Biochemist: The target is a DUF5606 domain-containing protein, possibly only one domain of it, and the binder is a three-helix miniprotein.
Target sequence: MQLLGIGSRIQHNELGKGVVTNVTSKHYWVTFIENGLETIDIDSDFEVIEAVEDEVDSVSFSDVENSLITILRKWSDASSITPIADKWKKGTLVLEPGDGKSSNKEIPIDTFFHKIVMVRDRIRVMEQKINASKNLVDQEKVDLQQYITRIYGSFTSFNVLFKSKEDQFVGERSK
Starting binder sequence: SALRAIFEALAQRILRLLEKHKLSPYYRARLLAILRVMEDVRESDESDEEKLRKLIKNIEQMLAVVYEAARENQ

In silico complex, binder last:
């Protein structure tokens, strides 16, 4: 039987689905979705879902870094899985003009909420870039952070849309 | 949430360690394999809390691999 390489996906009768994370002379180290890291004998009975037999040398440093960044971004965009409060689901935002002449505009509340969450995530990225900048002196970072905190404060008006309090905006508003 | 903050902090710590330490291809493959598990966890039907608990365990495993690699470079 051909040895599986690191990265191979398997199905184990008792432990479920996992990925081979190391190979020794007698064992596969497998990280299972349900049970975490386990060691199994190479000759154990399991189903191979996806075999990896390529040389380990094909994995670049940037592959690892980019994959982790992608998970972080998808999990920060798991603000895209940030739940809207149940009462707003399938609701409609109606923009009613005050001029007595113009037609109303209707937008799905889900679409509007998604845009609010996207703005939050983009401000978080901007905040990280400000804090990490080597070209800004400390006073400039403080000044820019104060604007960011006030932007968050302006968005607290939309906190009523969030299902969970931990997902809400926290900041300071201008007086 | 507290779990999201813990996960994000551990992930950022790994990114800083990766910047400081040059890993061999062997260790890079081990880390990428763990990341494949994390993708599967993220896509599962479980609650966000259950996913985050599993992801935290996975990223702690990644940390252990990075520290193992760092010790071999010394």
């Amino acid at each position: 039987m051909q040895l599986l390489g690191i990265g191979s996906r398997i199905q184990h009768n008792e432990l479920g689905k996992g990925v081979v994370t190391n190979v020794t002379s007698k064992h596969y180290w497998v990280t299972f979705i349900e049970n975490g890291l386990e060691t199994i004998d190479i000759d154990s009975d399991f189903e191979v879902i996806e075999a990896v037999e390529d040389e380990v040398d094909s994995v670049s440093f940037s592959d690892v870094e980019n994959s982790l960044i992608t998970i972080l971004r998808k999990w920060s965009d798991a603000s895209s899985i940030t739940p809207i409060a149940d009462k707003w689901k399938k609701g409609t935002l109606v923009l009613e003009p005050g001029d007595g002449k113009s037609s109303n505009k209707e937008i799905p509340i889900d679409t509007f909420f998604h845009k609010i969450v996207m703005v939050r995530d983009r401000i978080r990225v901007m905040e990280q870039k400000i804090n990490a900048s080597k070209n800004l002196v400390d006073q400039e970072k403080v000044d820019l952070q104060q604007y960011i905190t006030r932007i968050y404060g302006s968005f607290t008006s939309f906190n009523v849309l969030f299902k969970s309090k931990e997902d809400q905006f926290v900041g300071e508003r201008s007086k | 949430s507290a779990l999201r903050a813990i996960f994000e902090a551990l992930a950022q710590r790994i990114l800083r360690l990766l910047e400081k330490h040059k890993l061999s291809p062997y260790y890079r493959a081990r880390l990428l394999a763990i990341l494949r598990v994390m993708e599967d966890v993220r896509e599962s039907d479980e609650s966000d809390e259950e996913k985050l608990r599993k992801l935290i365990k996975n990223i702690e495993q990644m940390l252990a691999v990075v520290y193992e690699a760092a010790r071999e470079n010394q």
How does the starting design sit?

Structural biologist: Everything here, poses and outcomes alike, is computed from a model's own confidence in the interface; nothing has been measured. In the starting pose, binder helices 1 and 2 grip a target helix. Phe7, Ala11, Ile14 and Leu15 of helix 1 meet the target's Leu68, Ile69 and Leu72, while Leu18 meets its Phe61. Helix 2 also crosses the target's strands: Tyr26 reaches Ile6 and Asn22, Val37 nestles against Val19, Thr31 and Ile33, and Asp40 forms a salt bridge with Arg9. Helix 3 covers the target's Trp75 at one end and touches Thr31 and Leu37 at the other.

Biochemist: That design is the first reference. Step 1 is Q61E, in helix 3, adding a negative charge at nearly constant size. What happens?

Structural biologist: It is disfavored by the calculation, so the reference stays. Yet Glu61 keeps what Gln61 had, a hydrogen bond to the target's Thr31 and packing on Thr31 and Leu37. The contacts don't explain the loss.

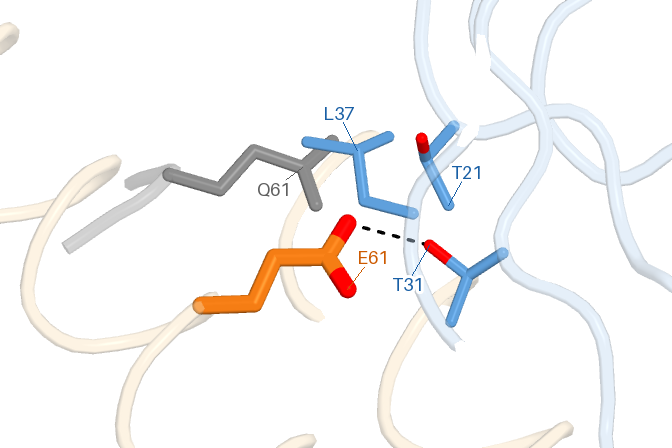
Q61E, with the old side chain in gray, the new one in orange and the target's Thr21, Thr31 and Leu37 in blue. Each close-up shows one of several predicted models, with close polar atoms joined by dashes; only those that persist from model to model count as bonds in the text.

Biochemist: Step 2 is L31P, in the middle of helix 2. How does proline fare there?

Structural biologist: It is far less likely to bind, by the model, and the reference is unchanged. Leu31 packs against the target's Val64; with Pro31 the model finds no placement it trusts. Proline tends to break a helix when placed mid-way along it, which probably disturbs much more than this one contact.

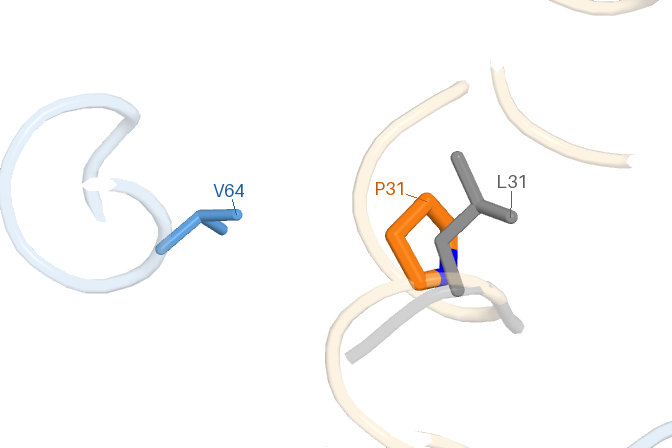
L31P beside the target's Val64.

Biochemist: Step 3 pairs S1H, at the loose front end, with P25V, at the start of helix 2. Does the pair help?

Structural biologist: No, a predicted loss, and the reference holds. Residue 1 has no steady target contact as either serine or histidine. Pro25 rests on the target's Asp57, whereas Val25 shifts to Val56, and binder Glu39 loses its touch on Ile71. The two replacements can't be separated, and these small shifts give no clear reason.

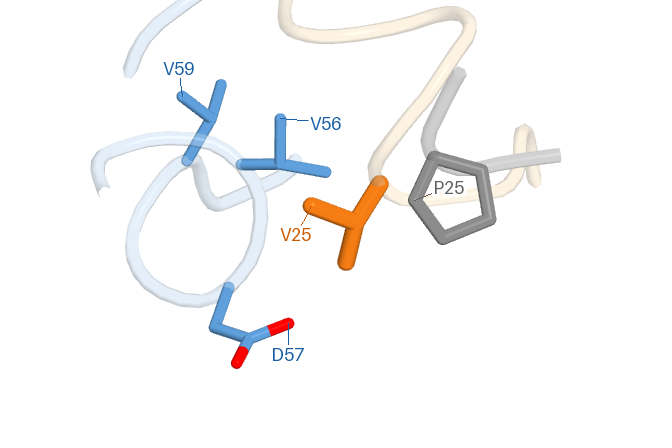
P25V near the target's Val56, Asp57 and Val59.

Biochemist: Step 4 is L15K, in helix 1, a greasy side chain exchanged for a charged one. What is the verdict?

Structural biologist: It is predicted to be very harmful, so the reference remains. Leu15 lies on the target's Leu68 and Ile69, and with Lys15 no dependable pose emerges. The likely reason is that a positive charge is poorly suited to an oily patch.

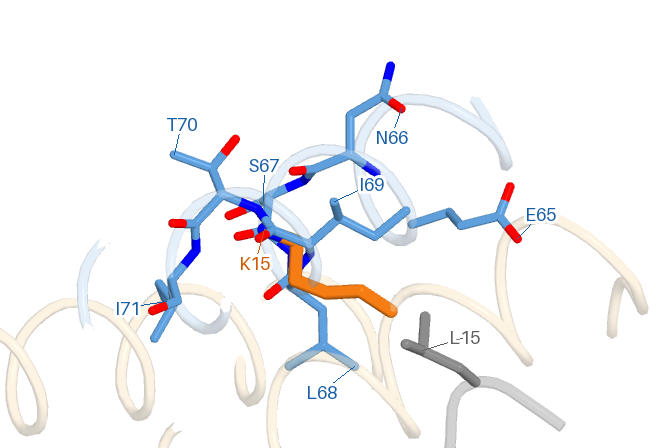
L15K laid onto the earlier design's pose, with the target's Glu65 to Ile71 drawn.

Biochemist: Step 5 enlarges two neighbors in helix 2, L32F/A33L. Is there room?

Structural biologist: Apparently not: the pair is strongly disfavored by the calculation, and the reference stands. Leu32 packs on the target's Val59 and Ala33 on its Thr21, and the enlarged pair yields no reliable placement. Crowding is a reasonable inference, but nothing shows which replacement matters more.

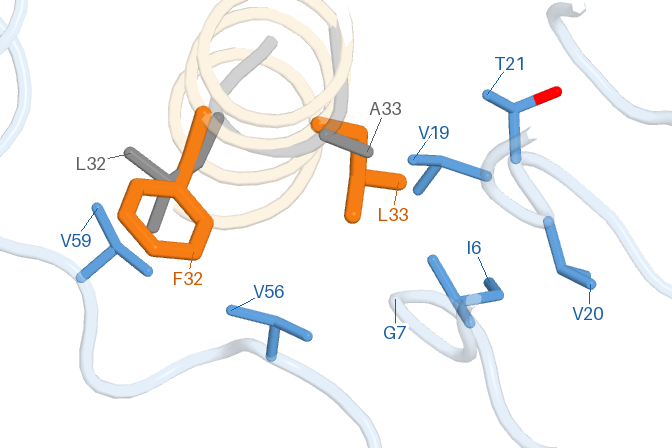
L32F and A33L among the target's Ile6, Gly7, Val19, Val20, Thr21, Val56 and Val59.

Biochemist: Step 6 joins Y26N in helix 2 with I59L in helix 3. What does the model make of it?

Structural biologist: A large predicted loss; the reference is kept. Tyr26 packs on the target's Ile6 and Asn22 and hydrogen-bonds to Asn22. Asn26 only grazes Ile6 and Val56. Residue 59 has the same faint touch on Leu68 before and after, so the smaller, non-aromatic side chain at 26 is the likelier culprit, though this pair alone can't prove it. Binder Lys54 also stops packing on Glu34.

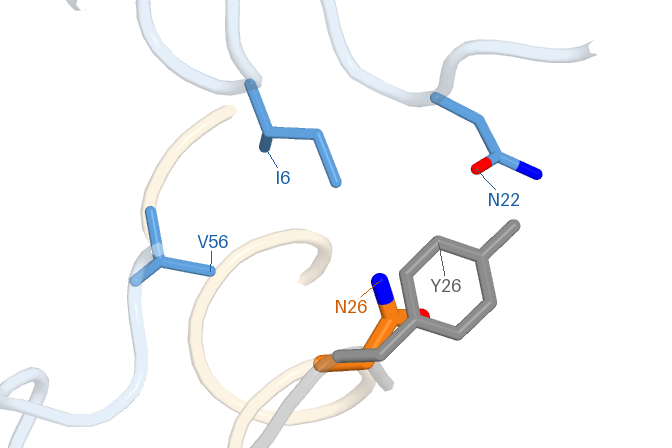
Y26N near the target's Ile6, Asn22 and Val56.

Biochemist: Step 7 returns to position 15 with L15A, which stays nonpolar but is much smaller. Is that enough?

Structural biologist: It is less likely to bind, by the model, though the drop is milder than with lysine. The reference doesn't move. Leu15's packing on the target's Leu68 and Ile69 shrinks to a slight touch on Leu68. Alanine probably just fills too little space.

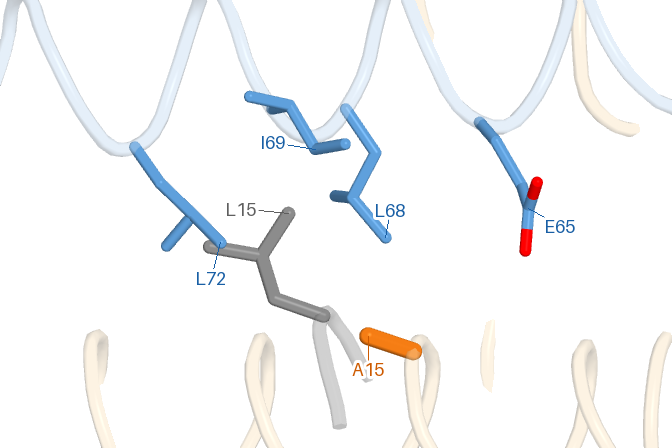
L15A near the target's Glu65, Leu68, Ile69 and Leu72.

Biochemist: Step 8 changes two helix 2 positions, P25A/R30M. How do they do together?

Structural biologist: Together they are predicted to be severely harmful, and the reference carries on. Pro25 sits on the target's Asp57 and Arg30 on its Asn22; after the change, no pose can be trusted. Losing arginine's charge beside a polar asparagine may contribute, but the pair hides which replacement is to blame.

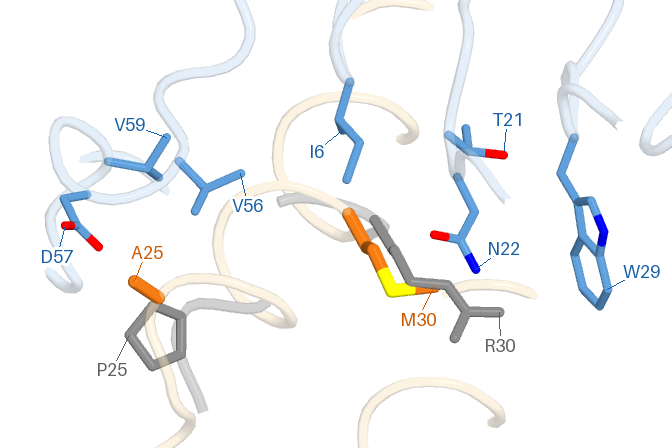
P25A and R30M with the target's Ile6, Thr21, Asn22, Trp29, Val56, Asp57 and Val59.

Biochemist: Step 9 is F7M in helix 1 with R36F in helix 2. What is the outcome?

Structural biologist: The calculation disfavors it heavily, leaving the reference in place. Phe7 packs on the target's Leu72. Arg36 hydrogen-bonds to the backbone of Gly7, despite sitting near the like-charged Arg9. The altered binder has no convincing pose. Phenylalanine can't replace arginine's side-chain hydrogen bond, a plausible cause, but F7M is not cleared.

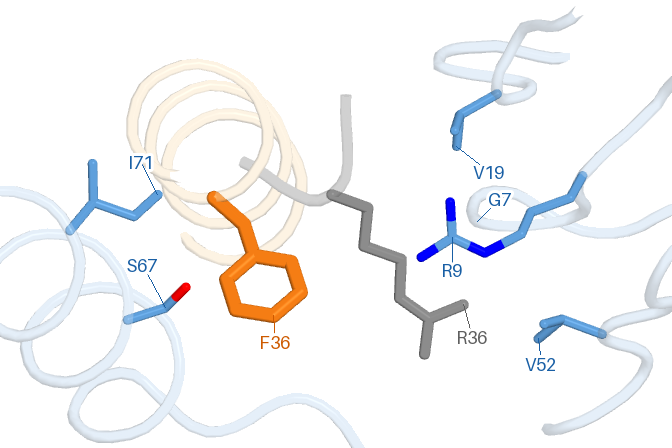
R36F laid onto the earlier design's pose, with the target's Gly7, Arg9, Val19, Val52, Ser67 and Ile71.

Biochemist: Step 10 is Q12L, in helix 1, polar to greasy. Which way does it go?

Structural biologist: It is favored by the calculation and becomes the new reference. Gln12 hardly meets the target's Leu72, while Leu12 packs on Leu72 and Met118. Nearby, Phe7 gains Ile71, and Glu8 gains Leu72 and Ser76. Some helix 2 contacts drop out, Arg28 with Val64 and Leu35 with Ile71. A nonpolar side chain likely suits these nonpolar neighbors better.

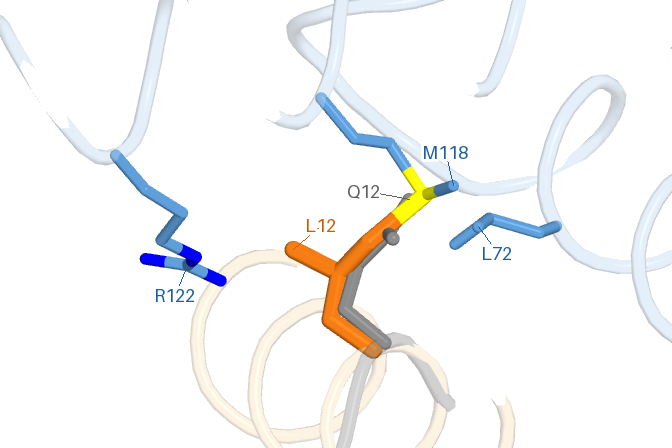
Q12L, with the old binder laid onto the new pose and the target's Leu72, Met118 and Arg122 drawn.

Biochemist: Step 11, on that reference, is R28Y in helix 2, giving up a charge for an aromatic ring. Is the trade worthwhile?

Structural biologist: It is more likely to bind, by the model, and is carried forward as the reference. Arg28 hydrogen-bonds to the backbone of the target's Val59 and packs on Val59 and Phe61. Tyr28 gives up that bond but packs on Val59, Ser60, Phe61 and Val64. The broad aromatic surface probably more than repays the lost bond, even though Leu15, Ala29 and Gln61 each lose a contact.

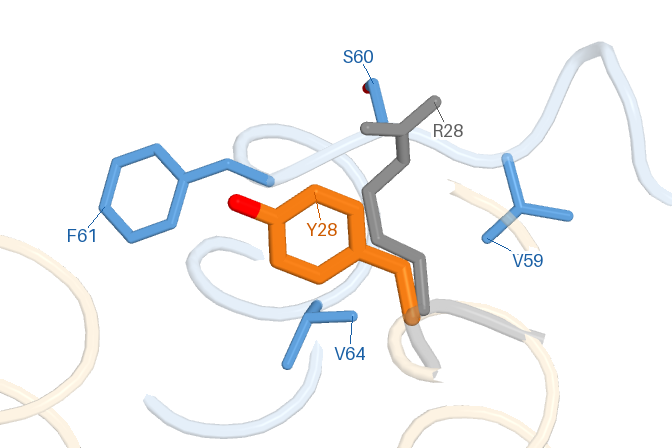
R28Y near the target's Val59, Ser60, Phe61 and Val64.

Biochemist: Step 12 alters both helix 2 tyrosines, Y26H/Y28R. What follows?

Structural biologist: A large predicted loss, so the reference is retained. His26 has only weak touches on the target's Ile6, Asn22 and Val56, without tyrosine's hydrogen bond to Asn22. Arg28 regains its bond to the Val59 backbone but loses Val64. Y28R simply restores the previous reference's residue, so the size of the drop suggests that Y26H hurts too.

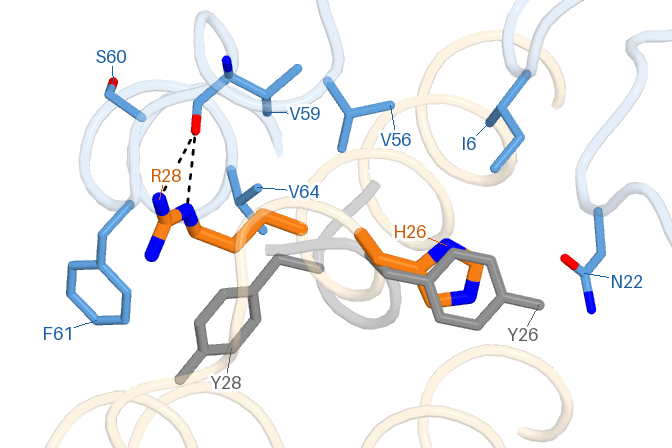
Y26H and Y28R with the target's Ile6, Asn22, Val56, Val59, Ser60, Phe61 and Val64.

Biochemist: Step 13 is E8L, in helix 1, again polar to greasy. Does it repeat the pattern of Q12L?

Structural biologist: It is predicted to be harmless, with no real change, and the reference stays put. Glu8 packs on the target's Leu72 and hydrogen-bonds to Ser76; Leu8 packs on Ser76 alone. Swapping a polar contact for greasy surface seems to balance out here.

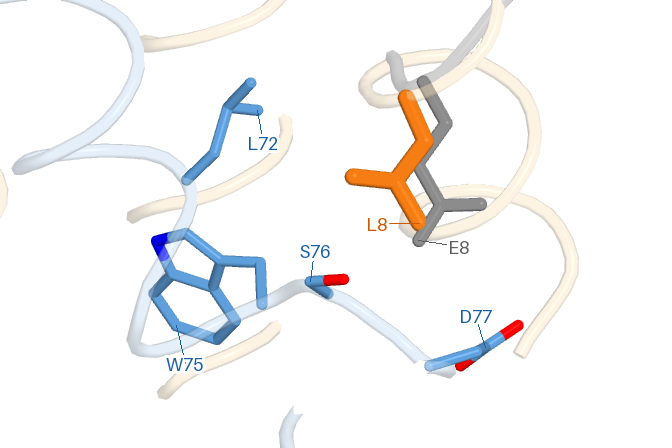
E8L near the target's Leu72, Trp75, Ser76 and Asp77.

Biochemist: Step 14 is V37F, in helix 2 facing the strands. Can the site take a larger side chain?

Structural biologist: The model says it can't: binding is predicted to be far less likely, and the reference persists. Val37 fits against the target's Val19, Thr31 and Ile33. Phe37 leaves the model without a credible pose, most simply because the ring is too big for the space.

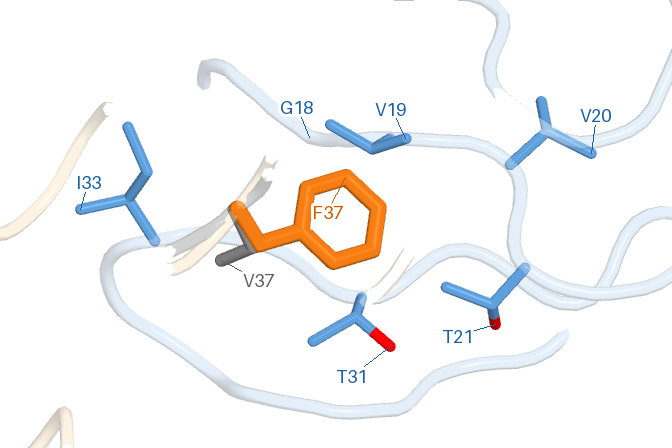
V37F laid onto the earlier design's pose, with the target's Gly18, Val19, Val20, Thr21, Thr31 and Ile33.

Biochemist: Step 15 tests position 36 alone, with R36W. What does tryptophan do?

Structural biologist: It is predicted to be very harmful, and the reference is untouched. Arg36 now hydrogen-bonds to the Gly7 backbone, pairs with the target's Glu50 in a salt bridge and packs on Arg9 and Val19. With Trp36, no pose earns confidence. Tryptophan has no charge to offer Glu50, the likeliest reason.

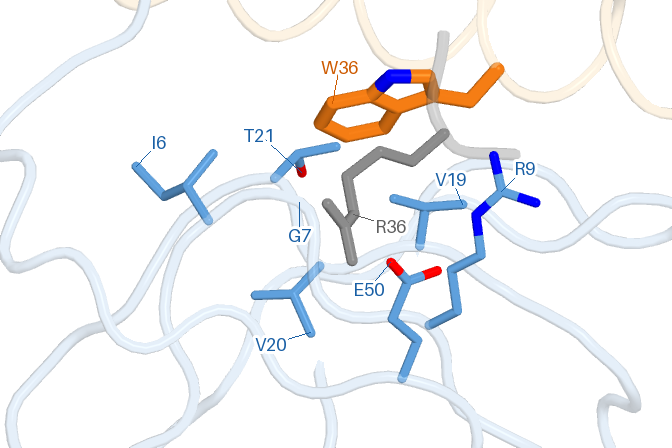
R36W with the target's Ile6, Gly7, Arg9, Val19, Val20, Thr21 and Glu50.

Biochemist: Step 16 combines R42M in helix 2 with Q61E, the replacement from step 1. Does the pair behave differently?

Structural biologist: It does: the pair is a predicted gain and becomes the reference. Arg42 packs on the target's Lys74 and Trp75; Met42 keeps both and adds Ile71. Glu61 holds the bond to Thr31 and packs on Leu37 as well. Removing a positive charge beside Lys74 is a sensible reason for R42M to help. Q61E lost when tried alone on the starting design, so R42M is the likelier source, but it is never tested by itself.

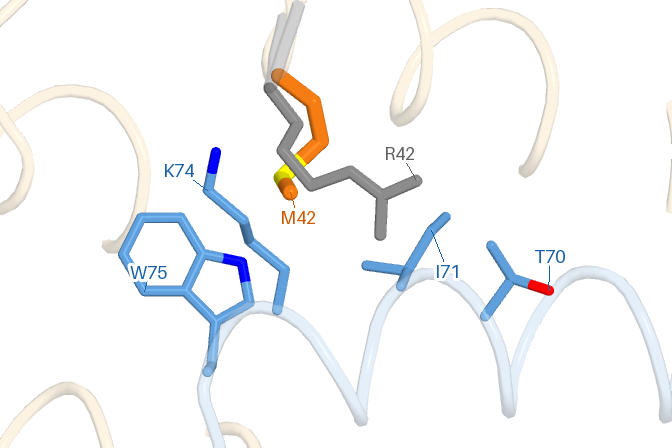
R42M near the target's Thr70, Ile71, Lys74 and Trp75.

Biochemist: Step 17 is E46D, in the loop before helix 3, shortening the side chain but keeping its charge. Any effect?

Structural biologist: Essentially none; it is predicted to be harmless, and the reference stays. Either acid sits near the target's Glu34, a like charge, so the replacement leaves that mild mismatch as it was.

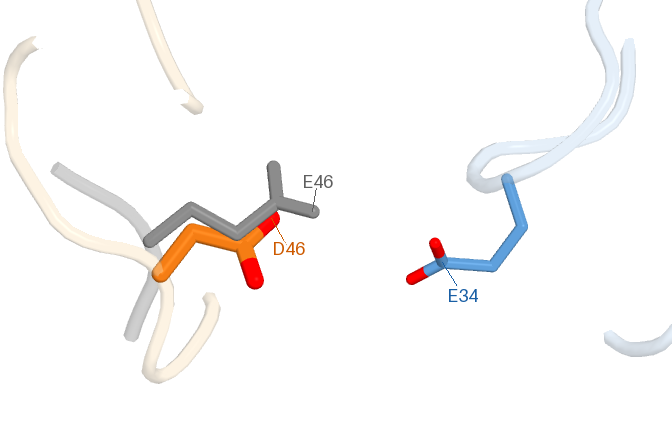
E46D near the target's Glu34.

Biochemist: Step 18 pairs P25K, at the start of helix 2, with I59L in helix 3. How does it compare?

Structural biologist: The calculation sees about an even match, so the reference is not replaced. Lys25 keeps Pro25's packing on the target's Val56 and Asp57 and adds a hydrogen bond to the Asp57 backbone. Against that, Ala11 loses Leu68 and Leu72, and Tyr28 loses Val59. Residue 59 still only brushes Leu68. Gains and losses may cancel.

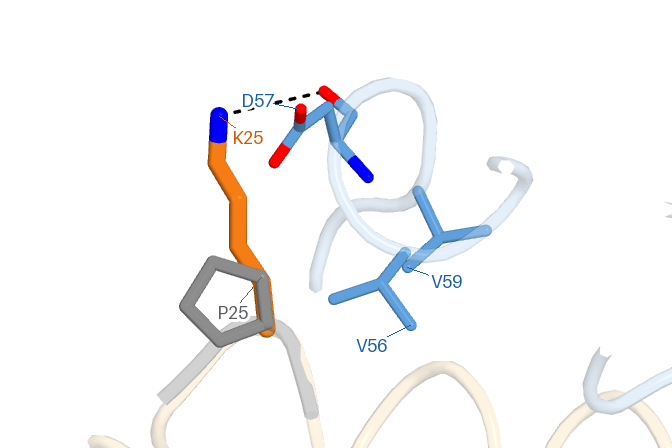
P25K near the target's Val56, Asp57 and Val59.

Biochemist: Which design finishes on top, and what does it look like?

Structural biologist: The design from step 16, carrying Q12L, R28Y, R42M and Q61E, is predicted to be far better than the start, with a confident modelled interface.
Final binder sequence: SALRAIFEALALRILRLLEKHKLSPYYYARLLAILRVMEDVMESDESDEEKLRKLIKNIEEMLAVVYEAARENQ

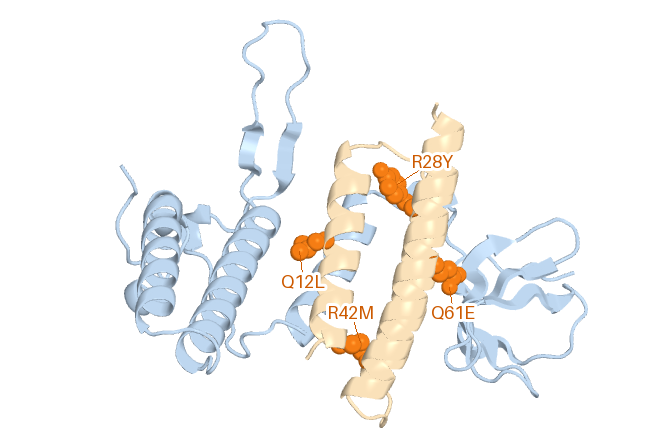
The whole final complex, target pale blue and binder pale orange, with the side chains that differ from the start as orange spheres.

Biochemist: What, then, does this target want from a binder?

Structural biologist: The predictions favor a greasy ridge on helix 1 against the target's Leu68, Ile71 and Leu72. Position 15 needs a full-sized nonpolar side chain: alanine loses and lysine loses far more. Leucine at 12 is favored over glutamine, although the final pose no longer lists a steady contact for it. Position 8 accepts either glutamate or leucine.

Helix 2 matters most. Position 26 appears to want tyrosine, for Ile6 and Asn22, since asparagine and histidine both fall in paired steps. Tyrosine is also preferred at 28, over Val59, Phe61 and Val64. Position 36 should stay arginine, for Gly7 and Glu50. Position 37 should stay small, as valine is, and the predictions warn against enlarging 32 and 33 together or putting proline at 31. Methionine at 42 probably suits Ile71, Lys74 and Trp75 better than arginine does.

Elsewhere the evidence is thinner. Position 25 tolerates lysine in one pair, while valine and alanine appear only in losing pairs. Glutamate at 61 loses alone but sits in the best design. Position 46 accepts either acid. Overall, the model rewards nonpolar or aromatic cover over the target's greasy helix, and an arginine kept where the target offers an acid.